# Nanobody swaps against ribonuclease P protein component

The target is ribonuclease P protein component from Alphaproteobacteria: MTEQALKLARITKRPDYLAVAGTRRKWVTPSFILQAMPGEGDSPPRAGFTVSKKVGKAVIRSRARRRLKEACRAILPQYGQAGWTYVLVGRPSSVEYDFVKMQADMKWALAKLHAGADLNSGKPQKTPQKSYKNRGNA

The starting nanobody, numbered sequentially along its chain: EVQLVESGGGLVQPGRSLTLSCAASGFKLYRPAMGWYRQAPGKQRELVAAIDDDETKYADSVKGRFTISRDNAKNSIYLQMNSLRPEDTALYYCAAFDMSETKIYWGQGTQVTVSS

Here is the predicted structure of the unmutated complex.
Amino acid sequence: MTEQALKLARITKRPDYLAVAGTRRKWVTPSFILQAMPGEGDSPPRAGFTVSKKVGKAVIRSRARRRLKEACRAILPQYGQAGWTYVLVGRPSSVEYDFVKMQADMKWALAKLHAGADLNSGKPQKTPQKSYKNRGNA
Amino acid sequence: EVQLVESGGGLVQPGRSLTLSCAASGFKLYRPAMGWYRQAPGKQRELVAAIDDDETKYADSVKGRFTISRDNAKNSIYLQMNSLRPEDTALYYCAAFDMSETKIYWGQGTQVTVSS
Repeated sequence: MTEQALKLARITKRPDYLAVAGTRRKWVTPSFILQAMPGEGDSPPRAGFTVSKKVGKAVIRSRARRRLKEACRAILPQYGQAGWTYVLVGRPSSVEYDFVKMQADMKWALAKLHAGADLNSGKPQKTPQKSYKNRGNA
Repeated sequence: EVQLVESGGGLVQPGRSLTLSCAASGFKLYRPAMGWYRQAPGKQRELVAAIDDDETKYADSVKGRFTISRDNAKNSIYLQMNSLRPEDTALYYCAAFDMSETKIYWGQGTQVTVSS
């Protein structure tokens, strides 16, 4: 075991979640969406977790959140970037998706977001989402 | 449906002050976390300030100069910008985050230009 193992900090306050969502840097996987906010310094990576009510009832959402937290604890300390903040957004499949695949997807999503590849080309985004008017991120 | 309308932008000289306003509608039952972002030409959009019922957050570059506030009766937030600098020049966007839907909403933006 190492004395220098990275720790993972949590964000819990809604202004922090707004901050990460507003970067519009995200990567969609089959079982979660990873949002990222670049940062500087050598502080541990920070993570937050959200699961929409559309995923299911409270017990179902709690299971999804727990599975995302466990995957995050396994992956972010090694593959997250110091000073960065991440939000894991649950999807319906977060509840039952293969856990090993979820971890692999998380590594891939982190690599993509750190390389600057995302669904946005760096331009501001203020559109309503898809055909579902003001429900999605605009 | 959610709408955010910003106002208060303009041209001001360095060292002066300006107040931005953002009126929100469509959040009848819940009050989302709200905030201000800005984007200067050639730069990425960045958080300026955010506010919840009892929490605020500021970018380091504006602490001590900018103050975010909320008027729940008017469903509005404000950004008081003091000691303005040329580097504060940007398009300022109002934003709101609905935690239960995990969704961010944006206004159209209001331009702030700080120049001699």

All structures and binding effects here are computed predictions, and none comes from an experiment.

## Candidate 1: M99->F

M99->F, in CDR3, is expected to enhance affinity greatly. Methionine lies against the target's R14, Y17 and T50, while phenylalanine keeps only R14 and Y17. A rigid, flat ring probably suits those arginine and tyrosine side chains better than a flexible chain does. Nearby, binder E55 trades its salt bridge with target K13 for a hydrogen bond to the backbone of target R14. This candidate becomes the working design.

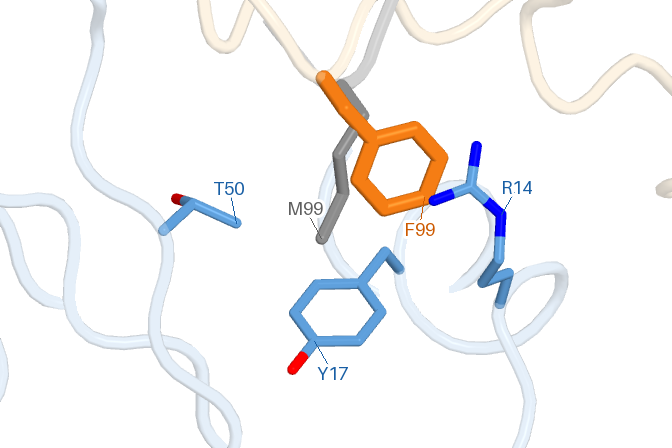
M99->F, with the old side chain in gray, the new one in orange, and target R14, Y17 and T50 in blue. Throughout, dashed lines are the polar contacts of just the one model drawn; only those that persist from model to model count as bonds in the text.

## Candidate 2: K57->Y

With K57->Y in CDR2, predicted affinity falls sharply. The lysine forms a salt bridge with target D16 and rests on target A19. The tyrosine variant cannot be placed reliably, so its contacts are unknown, but losing the charge pair is a plausible cause. K57 stays.

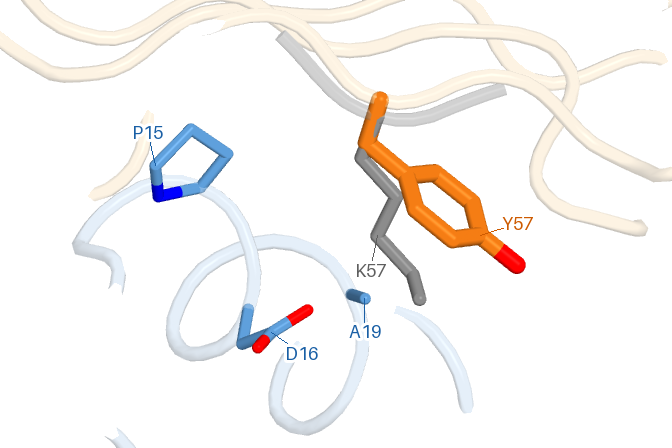
K57->Y overlaid on the working design's pose, beside target P15, D16 and A19.

## Candidate 3: T102->Q

The CDR3 swap T102->Q is computed to be strongly unfavorable. Threonine fits against target T50, V51, S52 and V89. Glutamine adds a hydrogen bond to T50 but leaves both valines, and binder S100 loses its backbone hydrogen bond with target K53. The longer side chain seems to unsettle the loop, so the working design keeps T102.

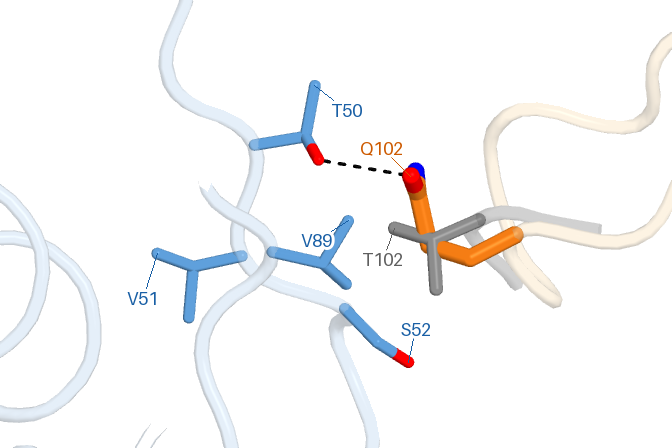
T102->Q among target T50, V51, S52 and V89.

## Candidate 4: F99->Y

The F99->Y candidate is predicted to bind much worse. Tyrosine still meets target R14 and Y17 and adds a hydrogen bond to the R14 backbone. Binder D53 also gains a salt bridge with R14, while binder A50 loses touch with target P15. These contacts do not readily explain so large a drop, though accommodating the hydroxyl may shift the fit. F99 is retained.

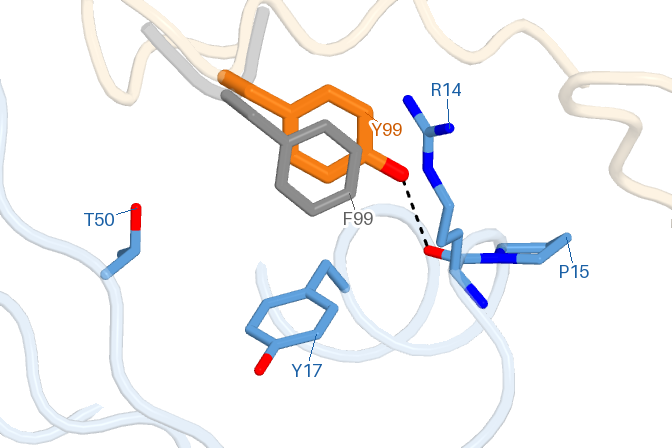
F99->Y with target R14, P15, Y17 and T50.

## Candidate 5: I51->V

I51->V, in CDR2, is predicted to be tolerated, with no clear change. Both side chains only graze target P15, so shortening this one by a carbon probably matters little to the interface. The working design keeps I51.

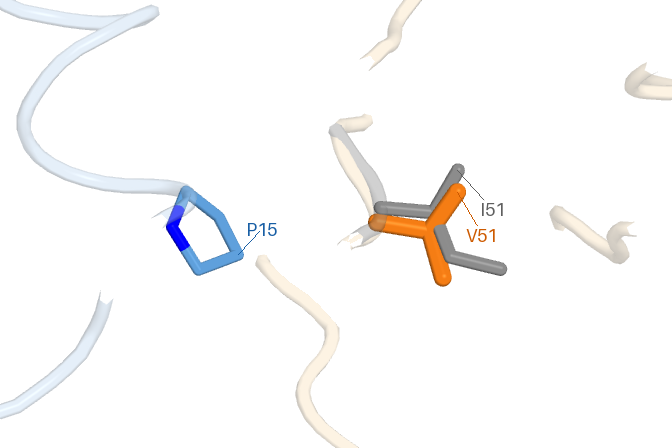
I51->V near target P15.

## Candidate 6: D52->I

D52->I is predicted to be severely damaging. This CDR2 aspartate sits against target R14 and P15 and forms a salt bridge with the arginine. No dependable bound structure emerges for the variant. The likely problem is that a branched hydrocarbon offers nothing to that positive charge, and D52 stays.

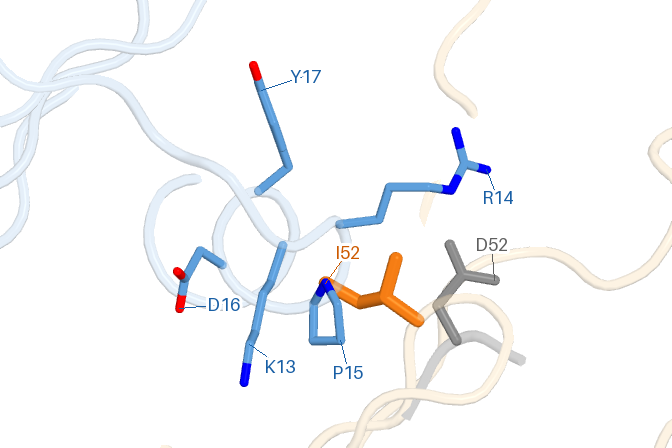
D52->I overlaid on the working design's pose, with target K13, R14, P15, D16 and Y17.

## Candidate 7: E55->D

Predicted affinity rises with E55->D, also in CDR2. Both acids contact target K13 and P15, but aspartate gives up the hydrogen bond to the backbone of target R14. The contacts alone do not account for the gain. One possibility is that a shorter side chain holds the same charge near this basic patch with less flexibility to lose. D55 joins F99 in the working design.

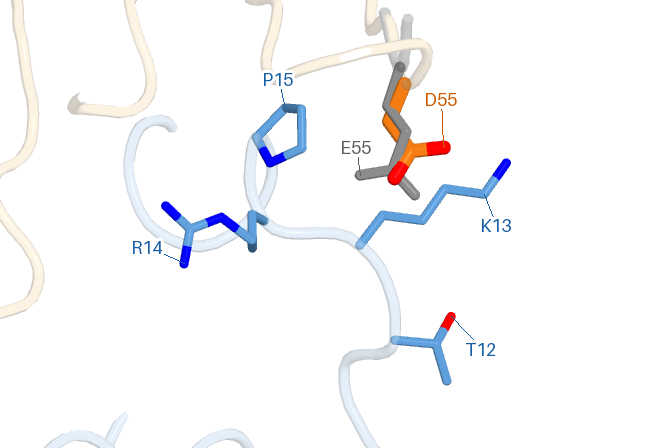
E55->D beside target T12, K13, R14 and P15.

## Candidate 8: F99->M

F99->M, which restores methionine with D55 now present, is expected to reduce affinity greatly. Methionine touches target T50 as well as R14 and Y17, and binder D55 gains a salt bridge with target K13. Meanwhile, binder F97 and T102 lose contact with target T50 and V51, respectively. The added contacts apparently cannot make up for the ring, so F99 remains.

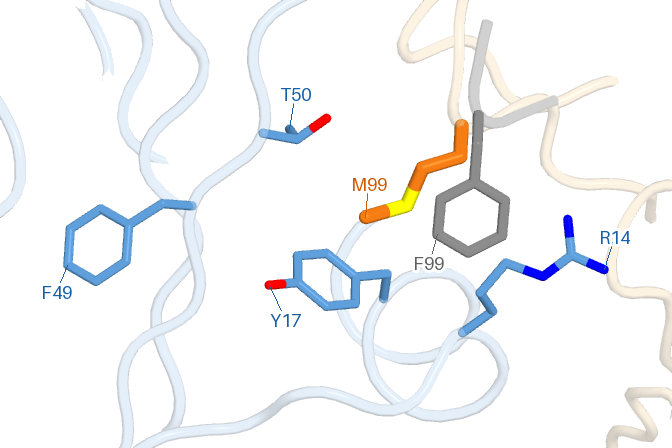
F99->M with the old binder overlaid on the new pose, near target R14, Y17, F49 and T50.

## Candidate 9: I104->L

I104->L, in CDR3, is computed to be neutral. Isoleucine covers target L18 and A21, whereas leucine reaches only A21. Binder A33 picks up a contact with target L18, which may offset the loss. The swap is not carried forward.

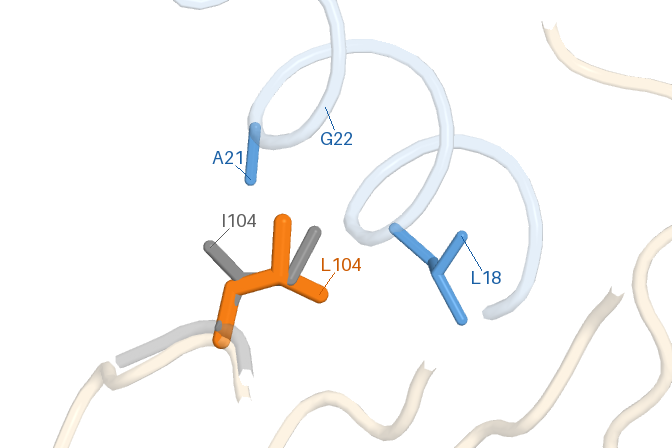
I104->L next to target L18, A21 and G22.

## Candidate 10: S100->Q

Predicted affinity holds about level with S100->Q. This CDR3 residue hydrogen-bonds through its backbone to target S52 and the backbone of target K53. Glutamine preserves both bonds and adds another to K53, while binder F97 slips off target T50. The main chain appears to do the important work here, and S100 stays.

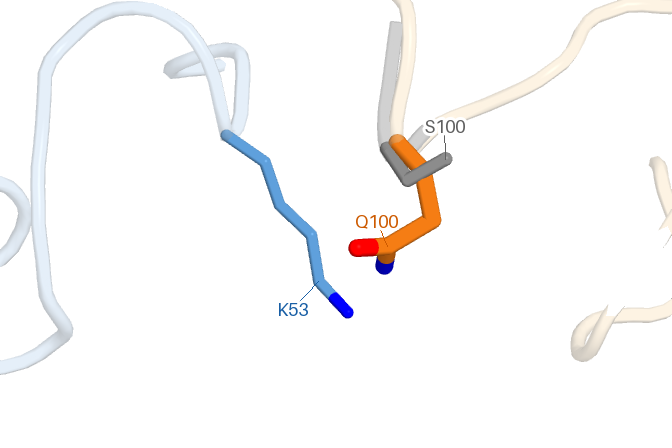
S100->Q alongside target K53.

## Candidate 11: F99->W

F99->W is computed to be highly unfavorable. Tryptophan still lies against target R14 and Y17, but binder R31 loses its backbone hydrogen bond to R14, and binder F97 comes away from target Y17 and T50. The larger ring probably crowds its neighbors out of position. The working design keeps phenylalanine.

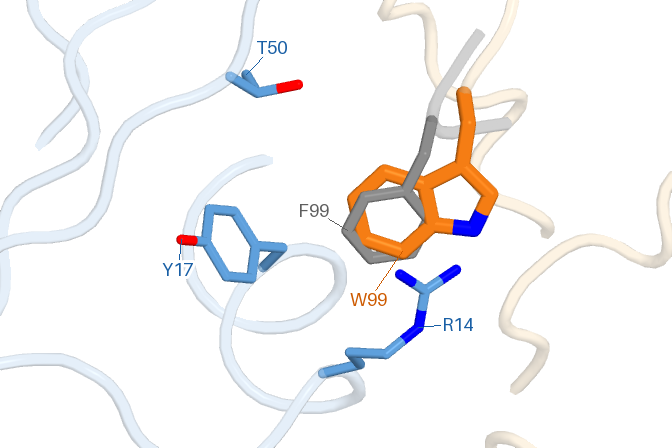
F99->W with target R14, Y17 and T50.

## Candidate 12: A50->L

With A50->L in CDR2, the nanobody is predicted to bind far worse. Alanine sits directly against target P15, and the leucine variant yields no trustworthy placement on the target. There may be room for little more than a methyl group at this spot. A50 is kept.

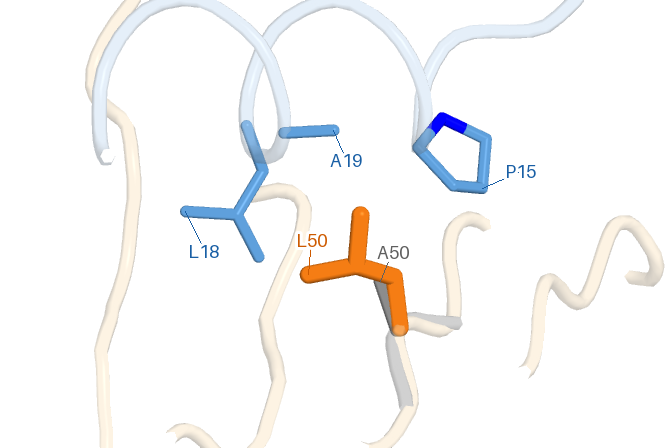
A50->L overlaid on the working design's pose, near target P15, L18 and A19.

## Candidate 13: T102->N

T102->N is expected to reduce affinity. Asparagine hydrogen-bonds to target T50 and still touches V89, but loses threonine's close fit along target T50, V51 and S52. The backbone hydrogen bond from binder R31 to target R14 also disappears. As with glutamine, a new hydrogen bond seems not to pay for a poorer fit, and the swap is dropped.

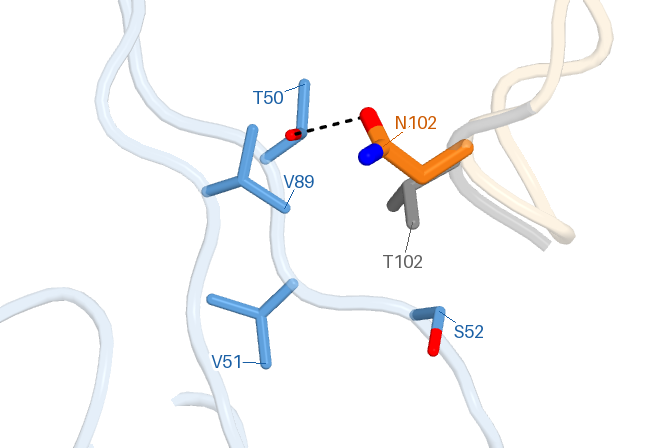
T102->N among target T50, V51, S52 and V89.

## Candidate 14: T102->S

T102->S is predicted to be advantageous. Serine gives up threonine's contacts with target V51 and V89, but stays against T50 and S52 and hydrogen-bonds to both, reaching S52 at its backbone. Glutamine and asparagine also bond to target T50, so that bond alone is an unlikely explanation. Serine's small size probably lets its hydroxyl settle where it can reach both partners. S102 enters the working design.

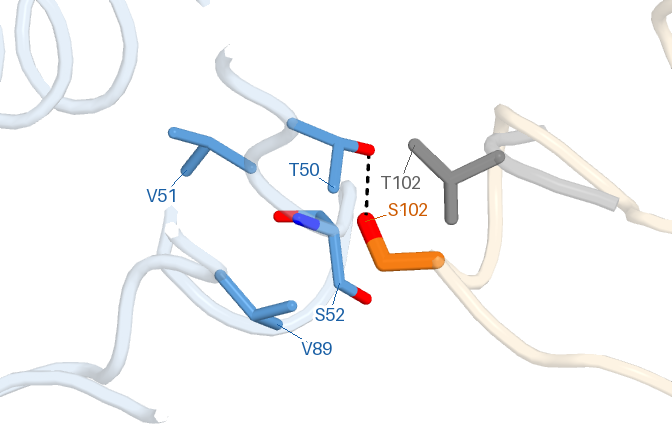
T102->S among target T50, V51, S52 and V89.

## Candidate 15: F99->I

Predicted affinity falls steeply with F99->I. Isoleucine keeps the contacts with target R14 and Y17 and, like methionine, adds T50. Elsewhere, binder L29 and S100 no longer rest against target K53, nor binder S102 against target T50, although binder Y30 and A33 gain contact with target R14. Hydrophobicity without the ring's shape seems insufficient, so F99 stays.

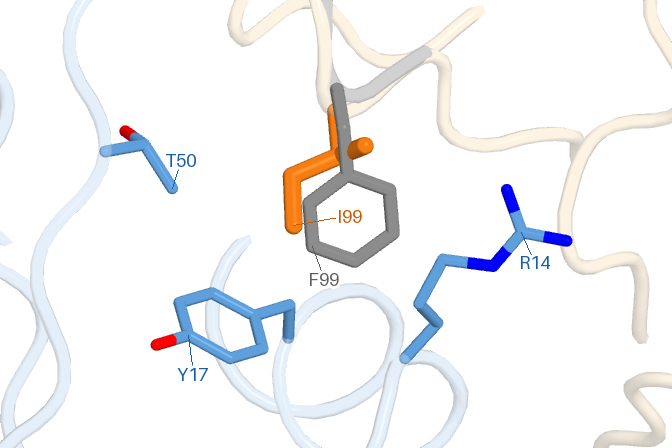
F99->I with target R14, Y17 and T50.

## Candidate 16: K103->T

K103->T is predicted to be tolerated, with neither a clear gain nor a loss. Although the position lies in CDR3 between two interface residues, neither lysine nor threonine makes lasting contact with the target. K103 is left in place.

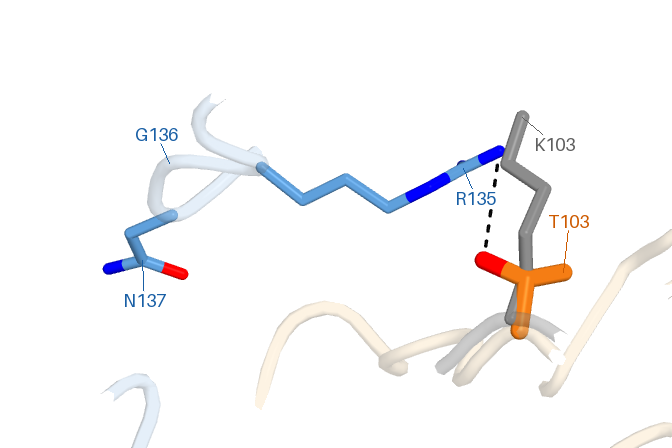
K103->T with target R135, G136 and N137.

## Candidate 17: T56->I

T56->I, in CDR2, leaves predicted affinity essentially unchanged. Neither side chain engages the target consistently, which probably explains why a change from polar to hydrophobic has so little effect. The working design keeps T56.

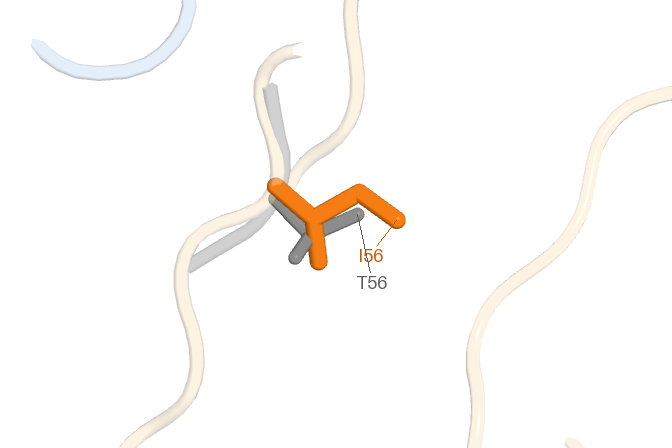
T56->I, with no target residue close enough to be drawn.

## The resulting design: E55->D/M99->F/T102->S

The best design overall carries E55->D/M99->F/T102->S. It is predicted to bind far better than the starting nanobody, and its interface is modelled with confidence.

Its sequence is: EVQLVESGGGLVQPGRSLTLSCAASGFKLYRPAMGWYRQAPGKQRELVAAIDDDDTKYADSVKGRFTISRDNAKNSIYLQMNSLRPEDTALYYCAAFDFSESKIYWGQGTQVTVSS

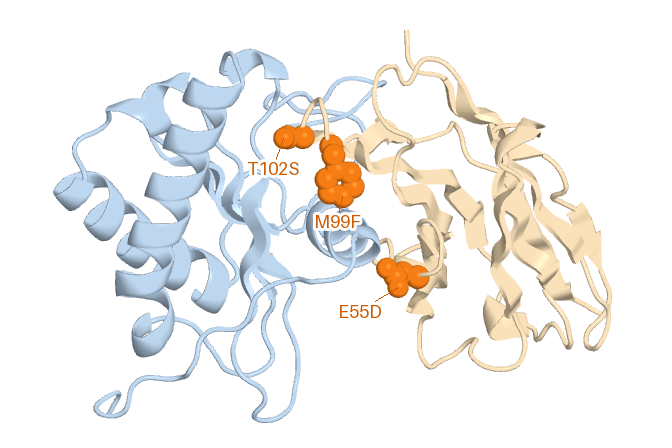
The whole final complex, with the target in pale blue, the binder in pale orange, and the side chains of E55->D/M99->F/T102->S as orange spheres.

## What this target wants from a binder

The predictions favor a close fit along the target helix that runs from R14 to T23. Binder position 99 needs phenylalanine against target R14 and Y17, since methionine, isoleucine, tyrosine and tryptophan are all computed to be much worse. Binder F97 and I104 cover the neighboring target L18 and A21, with leucine tolerated at 104, while framework Y37 hydrogen-bonds to the helix backbone.

In CDR2, the predictions favor complementary charges and little bulk: D52 for target R14, K57 for target D16, aspartate over glutamate at 55 beside target K13, and alanine at 50 against target P15. Along target T50 to K54, they favor a small hydroxyl side chain at binder 102, next to the backbone hydrogen bonds of binder S100 and the salt bridge from binder E101 to target K54.

The swaps tried at binder 51, 56, 100 and 103 make little predicted difference. The ones to avoid put a bulky uncharged residue at 52 or 57, a large side chain at 50 or an amide at 102, or replace the phenyl ring at 99, even when they add a hydrogen bond.